# Mutational analysis of a minibinder against YoeB

The site on the bacterial endoribonuclease YoeB posed a mixed chemical problem. An exposed strand offered backbone hydrogen bonds, while the adjacent helix presented hydrophobic side chains among charged ones. A binder had to cover the nonpolar surface without burying charges unpaired.

Target sequence: MGKIRQKIYRKIVELIKDIDRSPFLGLGKPEPLKYELSGFWSRRINDEHRLVYQVTDTEIVIIACKYHYAE

Starting binder, 92 residues: QNKKKKSIMEYLAEGFAKLVKKGLLSEDDVVARPTEDGVIISFRNVGKDPKKMRRILKVFISILEEFPDENDIEGLDGEAIKDLIKERLAAQ

Folding the sequences together gives this model.
């Protein structure tokens, strides 16, 4: 349990650093989201988890937790 | 129902929110709030100071990097993380 969660948090750090450098290209297969999440992007943490975020001229928004696309 | 154990991300959101409430940071620089499933944290450049936004983001990353496992945060809470944020902001 803790070792899997360690890998997830380390990946999240890696992704956030990459988002800061290059918001829409890079690690984790960045993809734009649609509909109610239009303007947001996702990057893969692993096969089952995604990091959702938005970058605008004035903000970097991190939605950090269990967002999954099965709603 | 799982008994909820707060994550480092939730404590970071609490810490930033406490600093904003105390007036030591501004809503123009960071907005942080818990959600049902986690947190939303926005690093903002509303005051047109992108260097300040980047300083705040760097502090966020440094603390998240230090505590990659929920076991690593045993004994910490939002108040402790608030103090750590403040300390690291001053050290930059």
């Amino acid at each position: 349990m803790g070792k899997i969660r360690q890998k997830i948090y380390r990946k999240i750090v890696e992704l956030i650093k990459d988002i800061d450098r290059s918001p829409f290209l890079g690690l984790g297969k960045p993809e734009p989201l649609k509909y109610e999440l239009s303007g947001f992007w996702s990057r893969r943490i692993n096969d089952e988890h995604r990091l959702v975020y938005q970058v605008t001229d004035t903000e970097i928004v991190i939605i950090a937790c269990k967002y999954h696309y099965a709603e | 129902q799982n008994k909820k154990k707060k994550s480092i991300m939730e404590y970071l959101a609490e810490g930033f929110a406490k600093l904003v409430k105390k007036g030591l940071l501004s809503e123009d620089d960071v907005v942080a709030r818990p959600t049902e499933d986690g947190v939303i944290i926005s690093f903002r450049n509303v005051g047109k100071d992108p260097k300040k936004m980047r300083r705040i983001l760097k502090v966020f990353i440094s603390i998240l990097e230090e505590f990659p496992d929920e076991n690593d945060i045993e004994g910490l809470d939002g108040e402790a993380i608030k103090d750590l944020i403040k300390e690291r902001l001053a050290a930059q």

Initially, the binder's second strand paired with target Ile60, Ile62 and Ala64, and its second helix lay against target Val13, Ile16, Lys17 and Asp20. All structures, and every gain, loss or lack of change, were computed rather than measured. Each step mutated the current lead, at first the starting binder, and was compared with it.

## Step 1

Asn2 to Ser, Gly38 to Pro and Arg54 to Gln gave a far poorer predicted binder. No reliable complex emerged. Neutral glutamine could not reproduce Arg54's salt bridge with target Asp20, and proline may have strained the loop before the pairing strand, but neither effect was isolated.

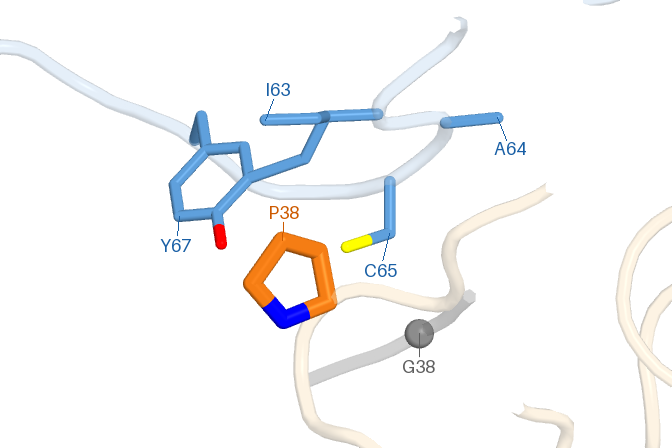
Gly38 to Pro on the earlier pose near target Ile63, Ala64 and Cys65, with the old side chain gray, the new orange and target residues blue. In every panel, a dashed line is a polar contact in that particular model; some don't hold up in repeat predictions, and the text doesn't count them.

## Step 2

Lys5 to Arg left predicted affinity essentially unchanged. Neither basic side chain made lasting contact with the target from this loop, and lysine was retained.

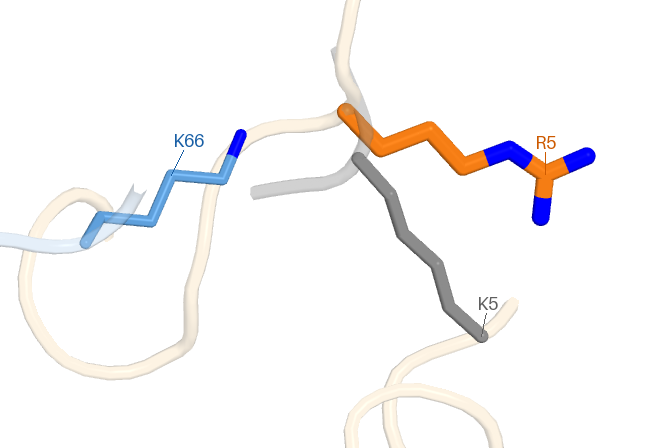
Lys5 to Arg near target Lys66.

## Step 3

Predicted affinity decreased sharply with Met9 to Ile, Ile41 to Leu and Pro68 to Tyr. The binder had no dependable pose. Met9 and Pro68 had only grazed the target helix, whereas Ile41 had hydrogen-bonded to target Ile62 through its backbone. Leucine favors strands less than isoleucine, one possible contributor.

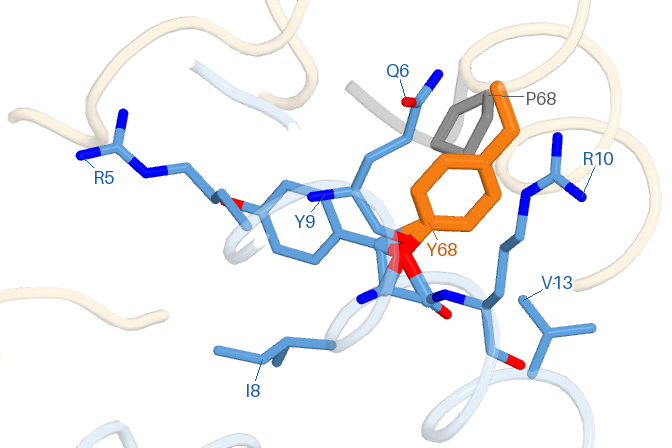
Pro68 to Tyr near target Gln6, Tyr9 and Arg10.

## Step 4

Ser42 to Trp, Ile61 to Arg and Leu64 to Phe had a strongly negative predicted effect. Docking became uncertain. Ser42 had hydrogen-bonded to target Glu59, Ile61 had packed against target Ile16 and Lys17, and Leu64 against target Val13. Added bulk, or positive charge beside target Lys17, could have been responsible.

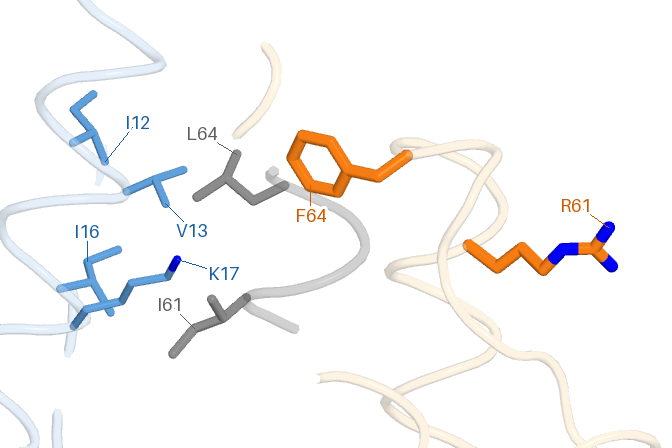
Leu64 to Phe and Ile61 to Arg on the earlier pose near target Val13, Ile16 and Lys17.

## Step 5

Met9 to Phe produced a better predicted binder, which became the current lead. Methionine, in the first helix, had only brushed target Tyr9 and Ala64; phenylalanine packed against both, suggesting that its rigid ring filled the space better. Binder Ile8, Met53 and Ile61 gained packing against target Tyr9, Ile60 and Asp20, respectively, although binder Glu65 lost contact with target Val13.

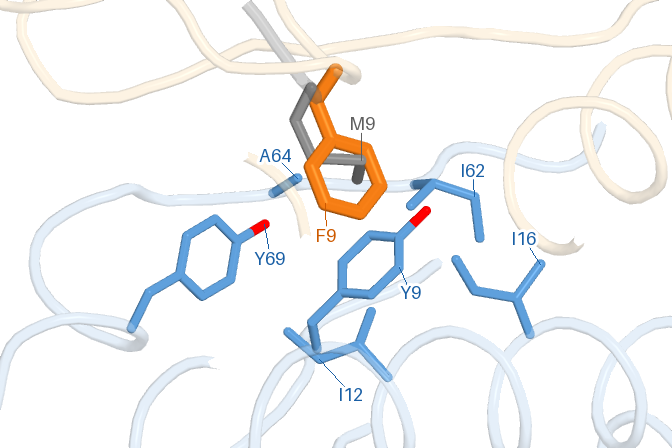
Met9 to Phe near target Tyr9, Ile12 and Ala64.

## Step 6

Together, Asn45 to Ala, Glu70 to Asp and Asp83 to Lys were predicted to be neutral, and were not kept. Alanine preserved the hydrogen bond to target Thr58, which required only backbone atoms. Asp70 packed against target Tyr9 as glutamate had, and position 83, in the third helix, stayed outside the interface.

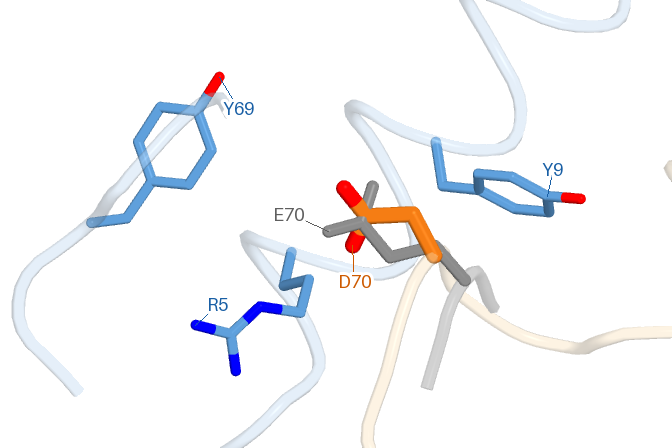
Glu70 to Asp near target Arg5 and Tyr9.

## Step 7

Leu64 to Ile, Phe67 to Met and Glu70 to Asp greatly decreased predicted affinity. The binder shifted. Leu64's backbone hydrogen bond to target Tyr9 and packing against target Val13 disappeared, and isoleucine met target Met1 and Tyr9 instead. Position 67 remained marginal, while binder Phe9 and Asp70 no longer packed against target Tyr9. Because Asp70 had been tolerated in step 6, the β-branched isoleucine, less suited to a helix, was a plausible but unproven cause.

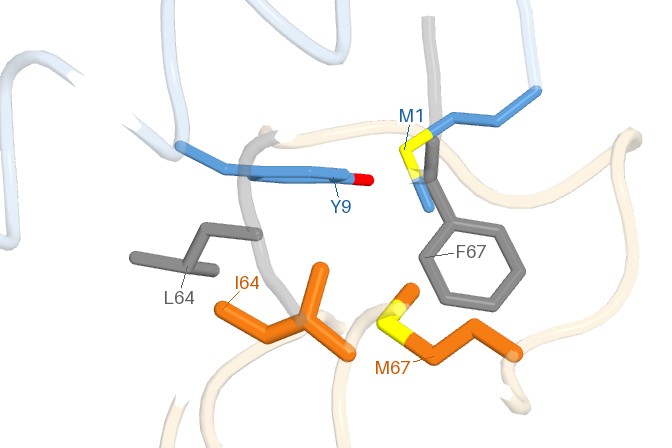
Leu64 to Ile and Phe67 to Met near target Met1 and Tyr9, with the old binder laid onto the new pose.

## Step 8

The variant carrying Arg54 to Glu, Pro68 to Arg and Glu70 to Asp was a much poorer predicted binder. It lacked a well-defined pose. Glutamate would put a negative charge where Arg54 had paired with target Asp20, and Arg68 a positive one near target Arg10. Either repulsion might have contributed.

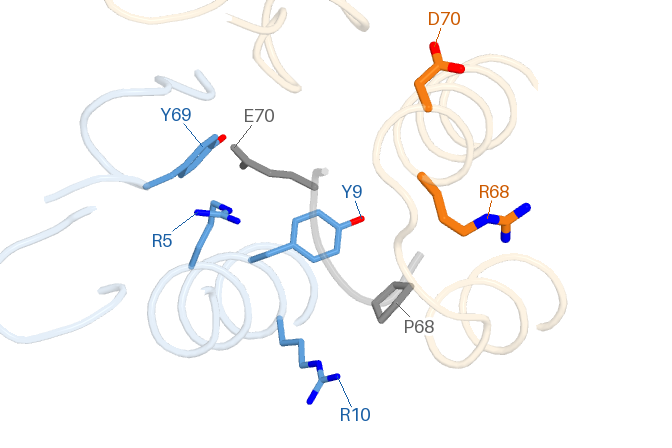
Pro68 to Arg and Glu70 to Asp on the earlier pose near target Arg5, Tyr9 and Arg10.

## Step 9

With Ile8 to Val, Val39 to Gly and Pro68 to Glu, predicted affinity decreased steeply. No convincing complex formed. Valine offered less surface to target Tyr9, glycine may have loosened the strand where Val39 had paired with target Ala64, and the loop lost proline's rigidity. These effects were not separated.

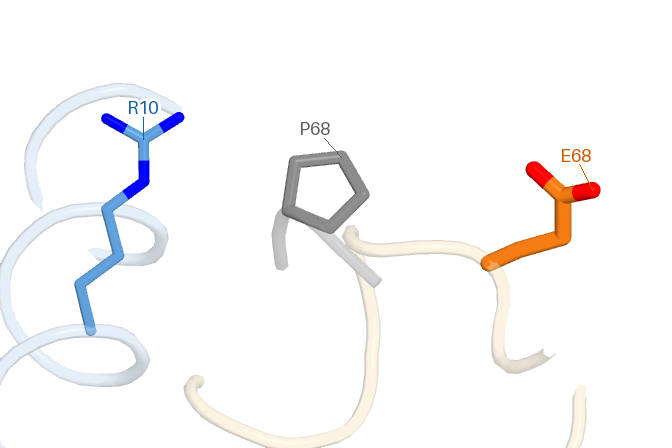
Pro68 to Glu on the earlier pose near target Arg10.

## Step 10

The predicted effect of Lys4 to Glu, Asn45 to Asp and Glu70 to Lys was negative. Position 4 lost a glancing contact with target Lys66, while Asp45 kept the backbone bond to target Thr58. Lys70 left target Tyr9 for target Arg5, bringing like charges together, a likely penalty. Binder Glu10 also lost its salt bridge with target Lys66.

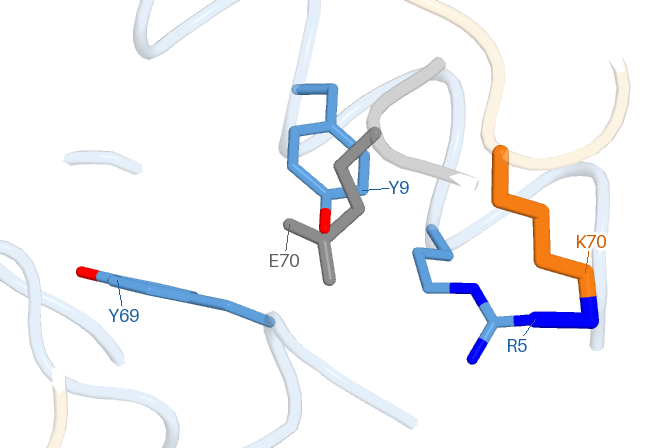
Glu70 to Lys near target Arg5 and Tyr9.

## Step 11

Arg54 to Tyr alone made a far poorer predicted binder. The model could not place it reliably. From the second helix, arginine had engaged both the carboxylate and the backbone of target Asp20. Tyrosine could form no salt bridge, and losses in the glutamine and glutamate variants were also consistent with a preference for positive charge.

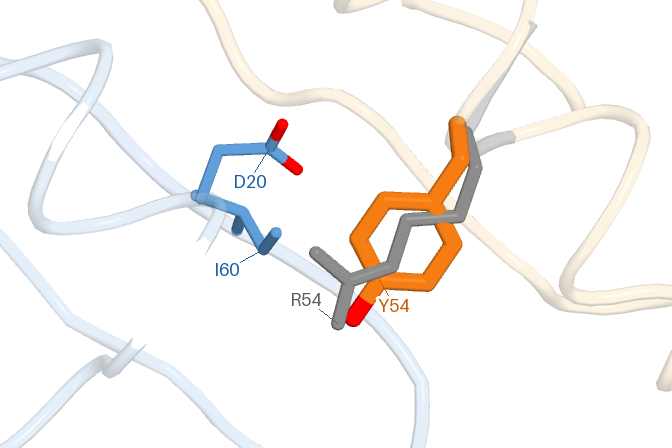
Arg54 to Tyr near target Asp20 and Ile60.

## Step 12

Lys86 to Leu made no appreciable difference to predicted affinity and was set aside. Neither residue engaged the target from the third helix, although binder Glu10 stopped packing against target Lys66.

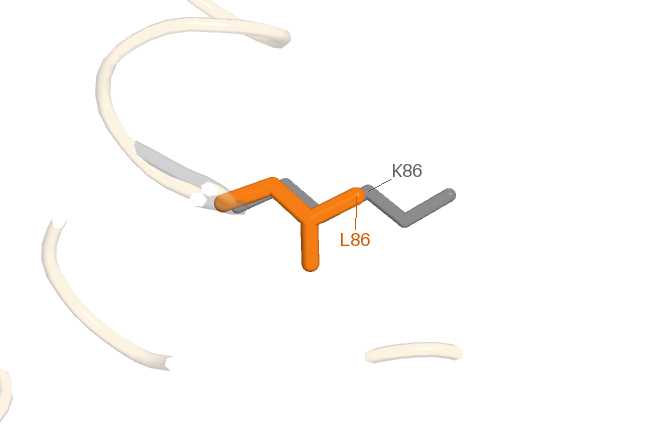
Lys86 to Leu, with no target residue close enough to draw.

## Step 13

Ser7 to Thr was predicted to be neutral and was not adopted. This loop position had no steady target partner before or after, so the extra methyl group presumably had nothing to cover.

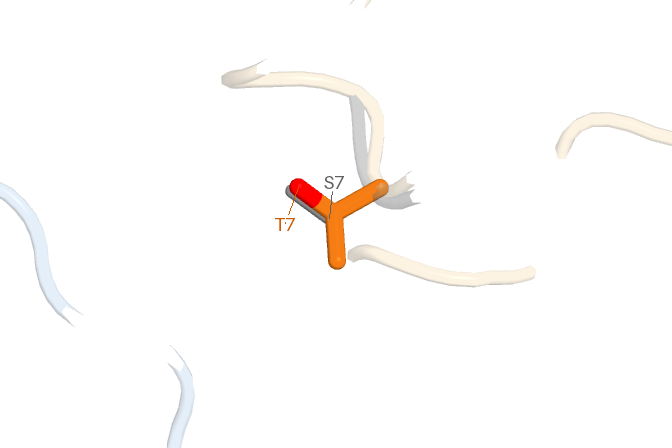
Ser7 to Thr, with no target residue within drawing range.

## Step 14

Predicted affinity held about level with Gly38 to His, and the current lead stayed. Histidine packed against target Ile63 and Ala64, where glycine had hardly made contact, and the binder's N-terminal loop reached the target's C-terminus. These gains may have been offset as binder Ile8 left target Tyr9, and binder Glu10 and Ser42 lost their bonds to target Lys66 and Glu59.

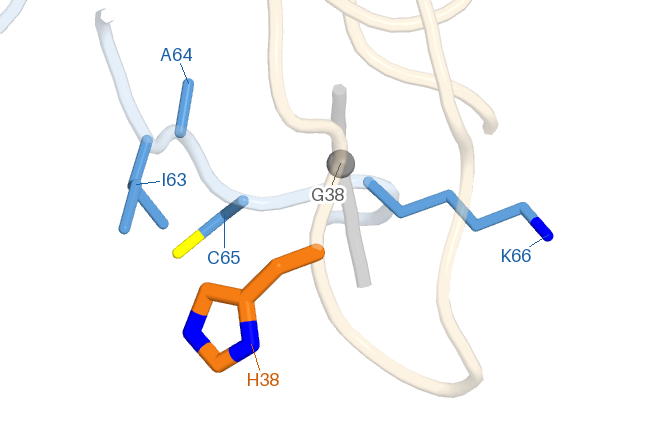
Gly38 to His near target Ile63, Ala64 and Cys65.

## Step 15

Asp37 to Trp had a large negative predicted effect. The backbone hydrogen bond from this loop to target Lys66 was lost, and tryptophan packed against target Glu36 and Leu37 instead. Binder Glu10 also lost its salt bridge to target Lys66. Accommodating the indole apparently disturbed this end of the strand pairing.

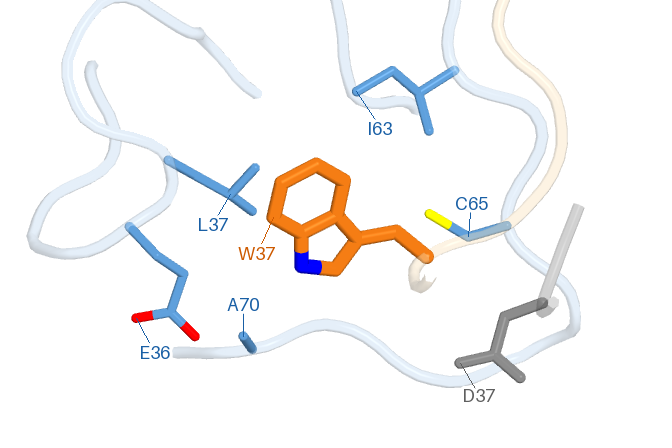
Asp37 to Trp near target Glu36, Leu37 and Ile63, with the old binder laid onto the new pose.

## Step 16

Phe60 to His decreased predicted affinity drastically. No trustworthy pose remained. Phenylalanine had packed against target Ile16 from the second helix, and the smaller, polar imidazole was probably ill suited to that hydrophobic surface.

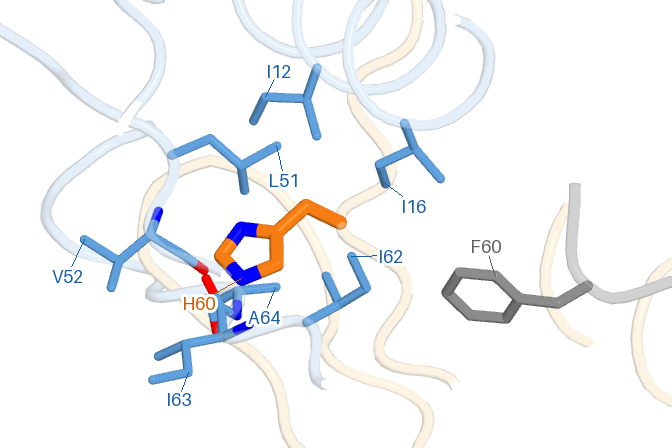
Phe60 to His on the earlier pose near target Ile12, Ile16 and Ile62.

## Step 17

Ile40 to Val, Leu64 to Pro and Pro68 to Glu yielded a much poorer predicted binder. Its placement was unresolved. Valine shortened a side chain that had covered target Ile63, and proline may have distorted the helix where Leu64 had met target Tyr9 and Val13. Every variant replacing Pro68 had fared badly, but always alongside other mutations.

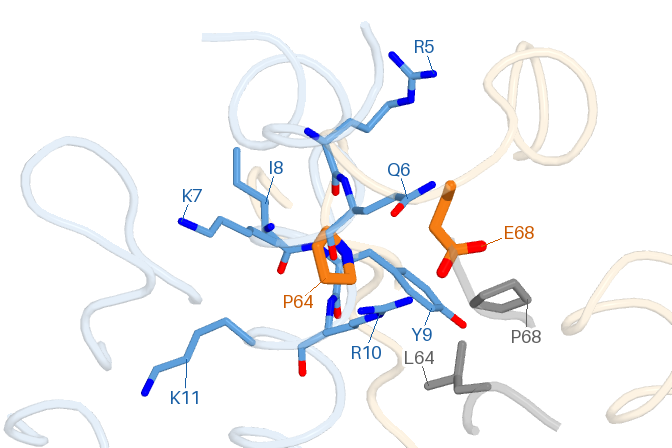
Leu64 to Pro and Pro68 to Glu on the earlier pose near target Gln6, Tyr9 and Arg10.

## Step 18

Predicted affinity increased with Gln1 to Asn, Lys5 to Arg and Lys48 to Gly, and this variant became the current lead. Contacts did not explain the gain. Loop positions 1 and 48 had no stable partners, Arg5 merely skimmed target Lys66 as lysine had, and binder Glu10 lost its packing there while keeping the salt bridge.

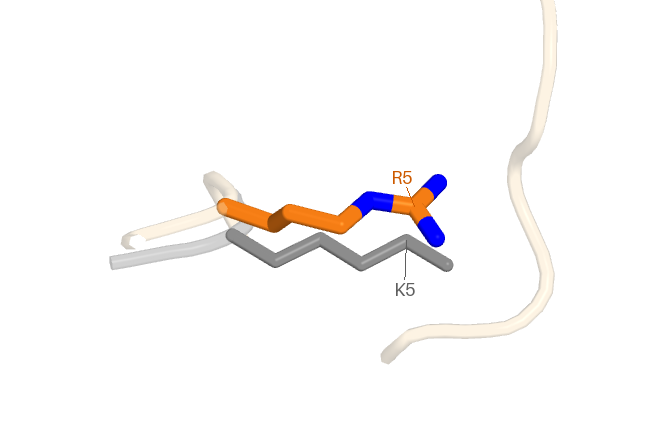
Lys5 to Arg, with no target residue near enough to show.

## Final design and site preferences

The best design combined the mutations of steps 5 and 18. It was a far better predicted binder than the start, with a confidently modelled interface.

Final sequence: NNKKRKSIFEYLAEGFAKLVKKGLLSEDDVVARPTEDGVIISFRNVGGDPKKMRRILKVFISILEEFPDENDIEGLDGEAIKDLIKERLAAQ

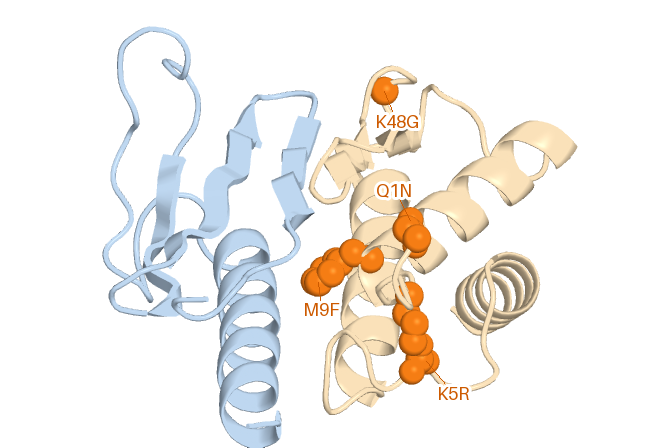
The final complex, with the target pale blue, the binder pale orange and side chains differing from the start as orange spheres.

The predictions favored an intact backbone pairing from binder positions 37, 39, 41, 43 and 45 to target Lys66, Ala64, Ile62, Ile60 and Thr58. Beside it, they favored hydrophobic cover: phenylalanine at binder position 9 against target Tyr9 and Ala64, phenylalanine at 60 against target Ile16, and aliphatic residues at 61 and 64 along the target helix.

Complementary charges bordered this core, with binder Glu10, Arg44, Lys58 and Glu65 facing target Lys66, Glu59, Asp20 and Lys17, respectively. Arginine was favored at binder position 54, although Lys58 supplied the salt bridge to target Asp20 in the final model.

Single mutations argued against tryptophan at binder position 37, tyrosine at 54 and histidine at 60. Combined mutations suggested, less firmly, avoiding positive charge near target Arg5, glycine within the pairing strand and proline within the contacting helix.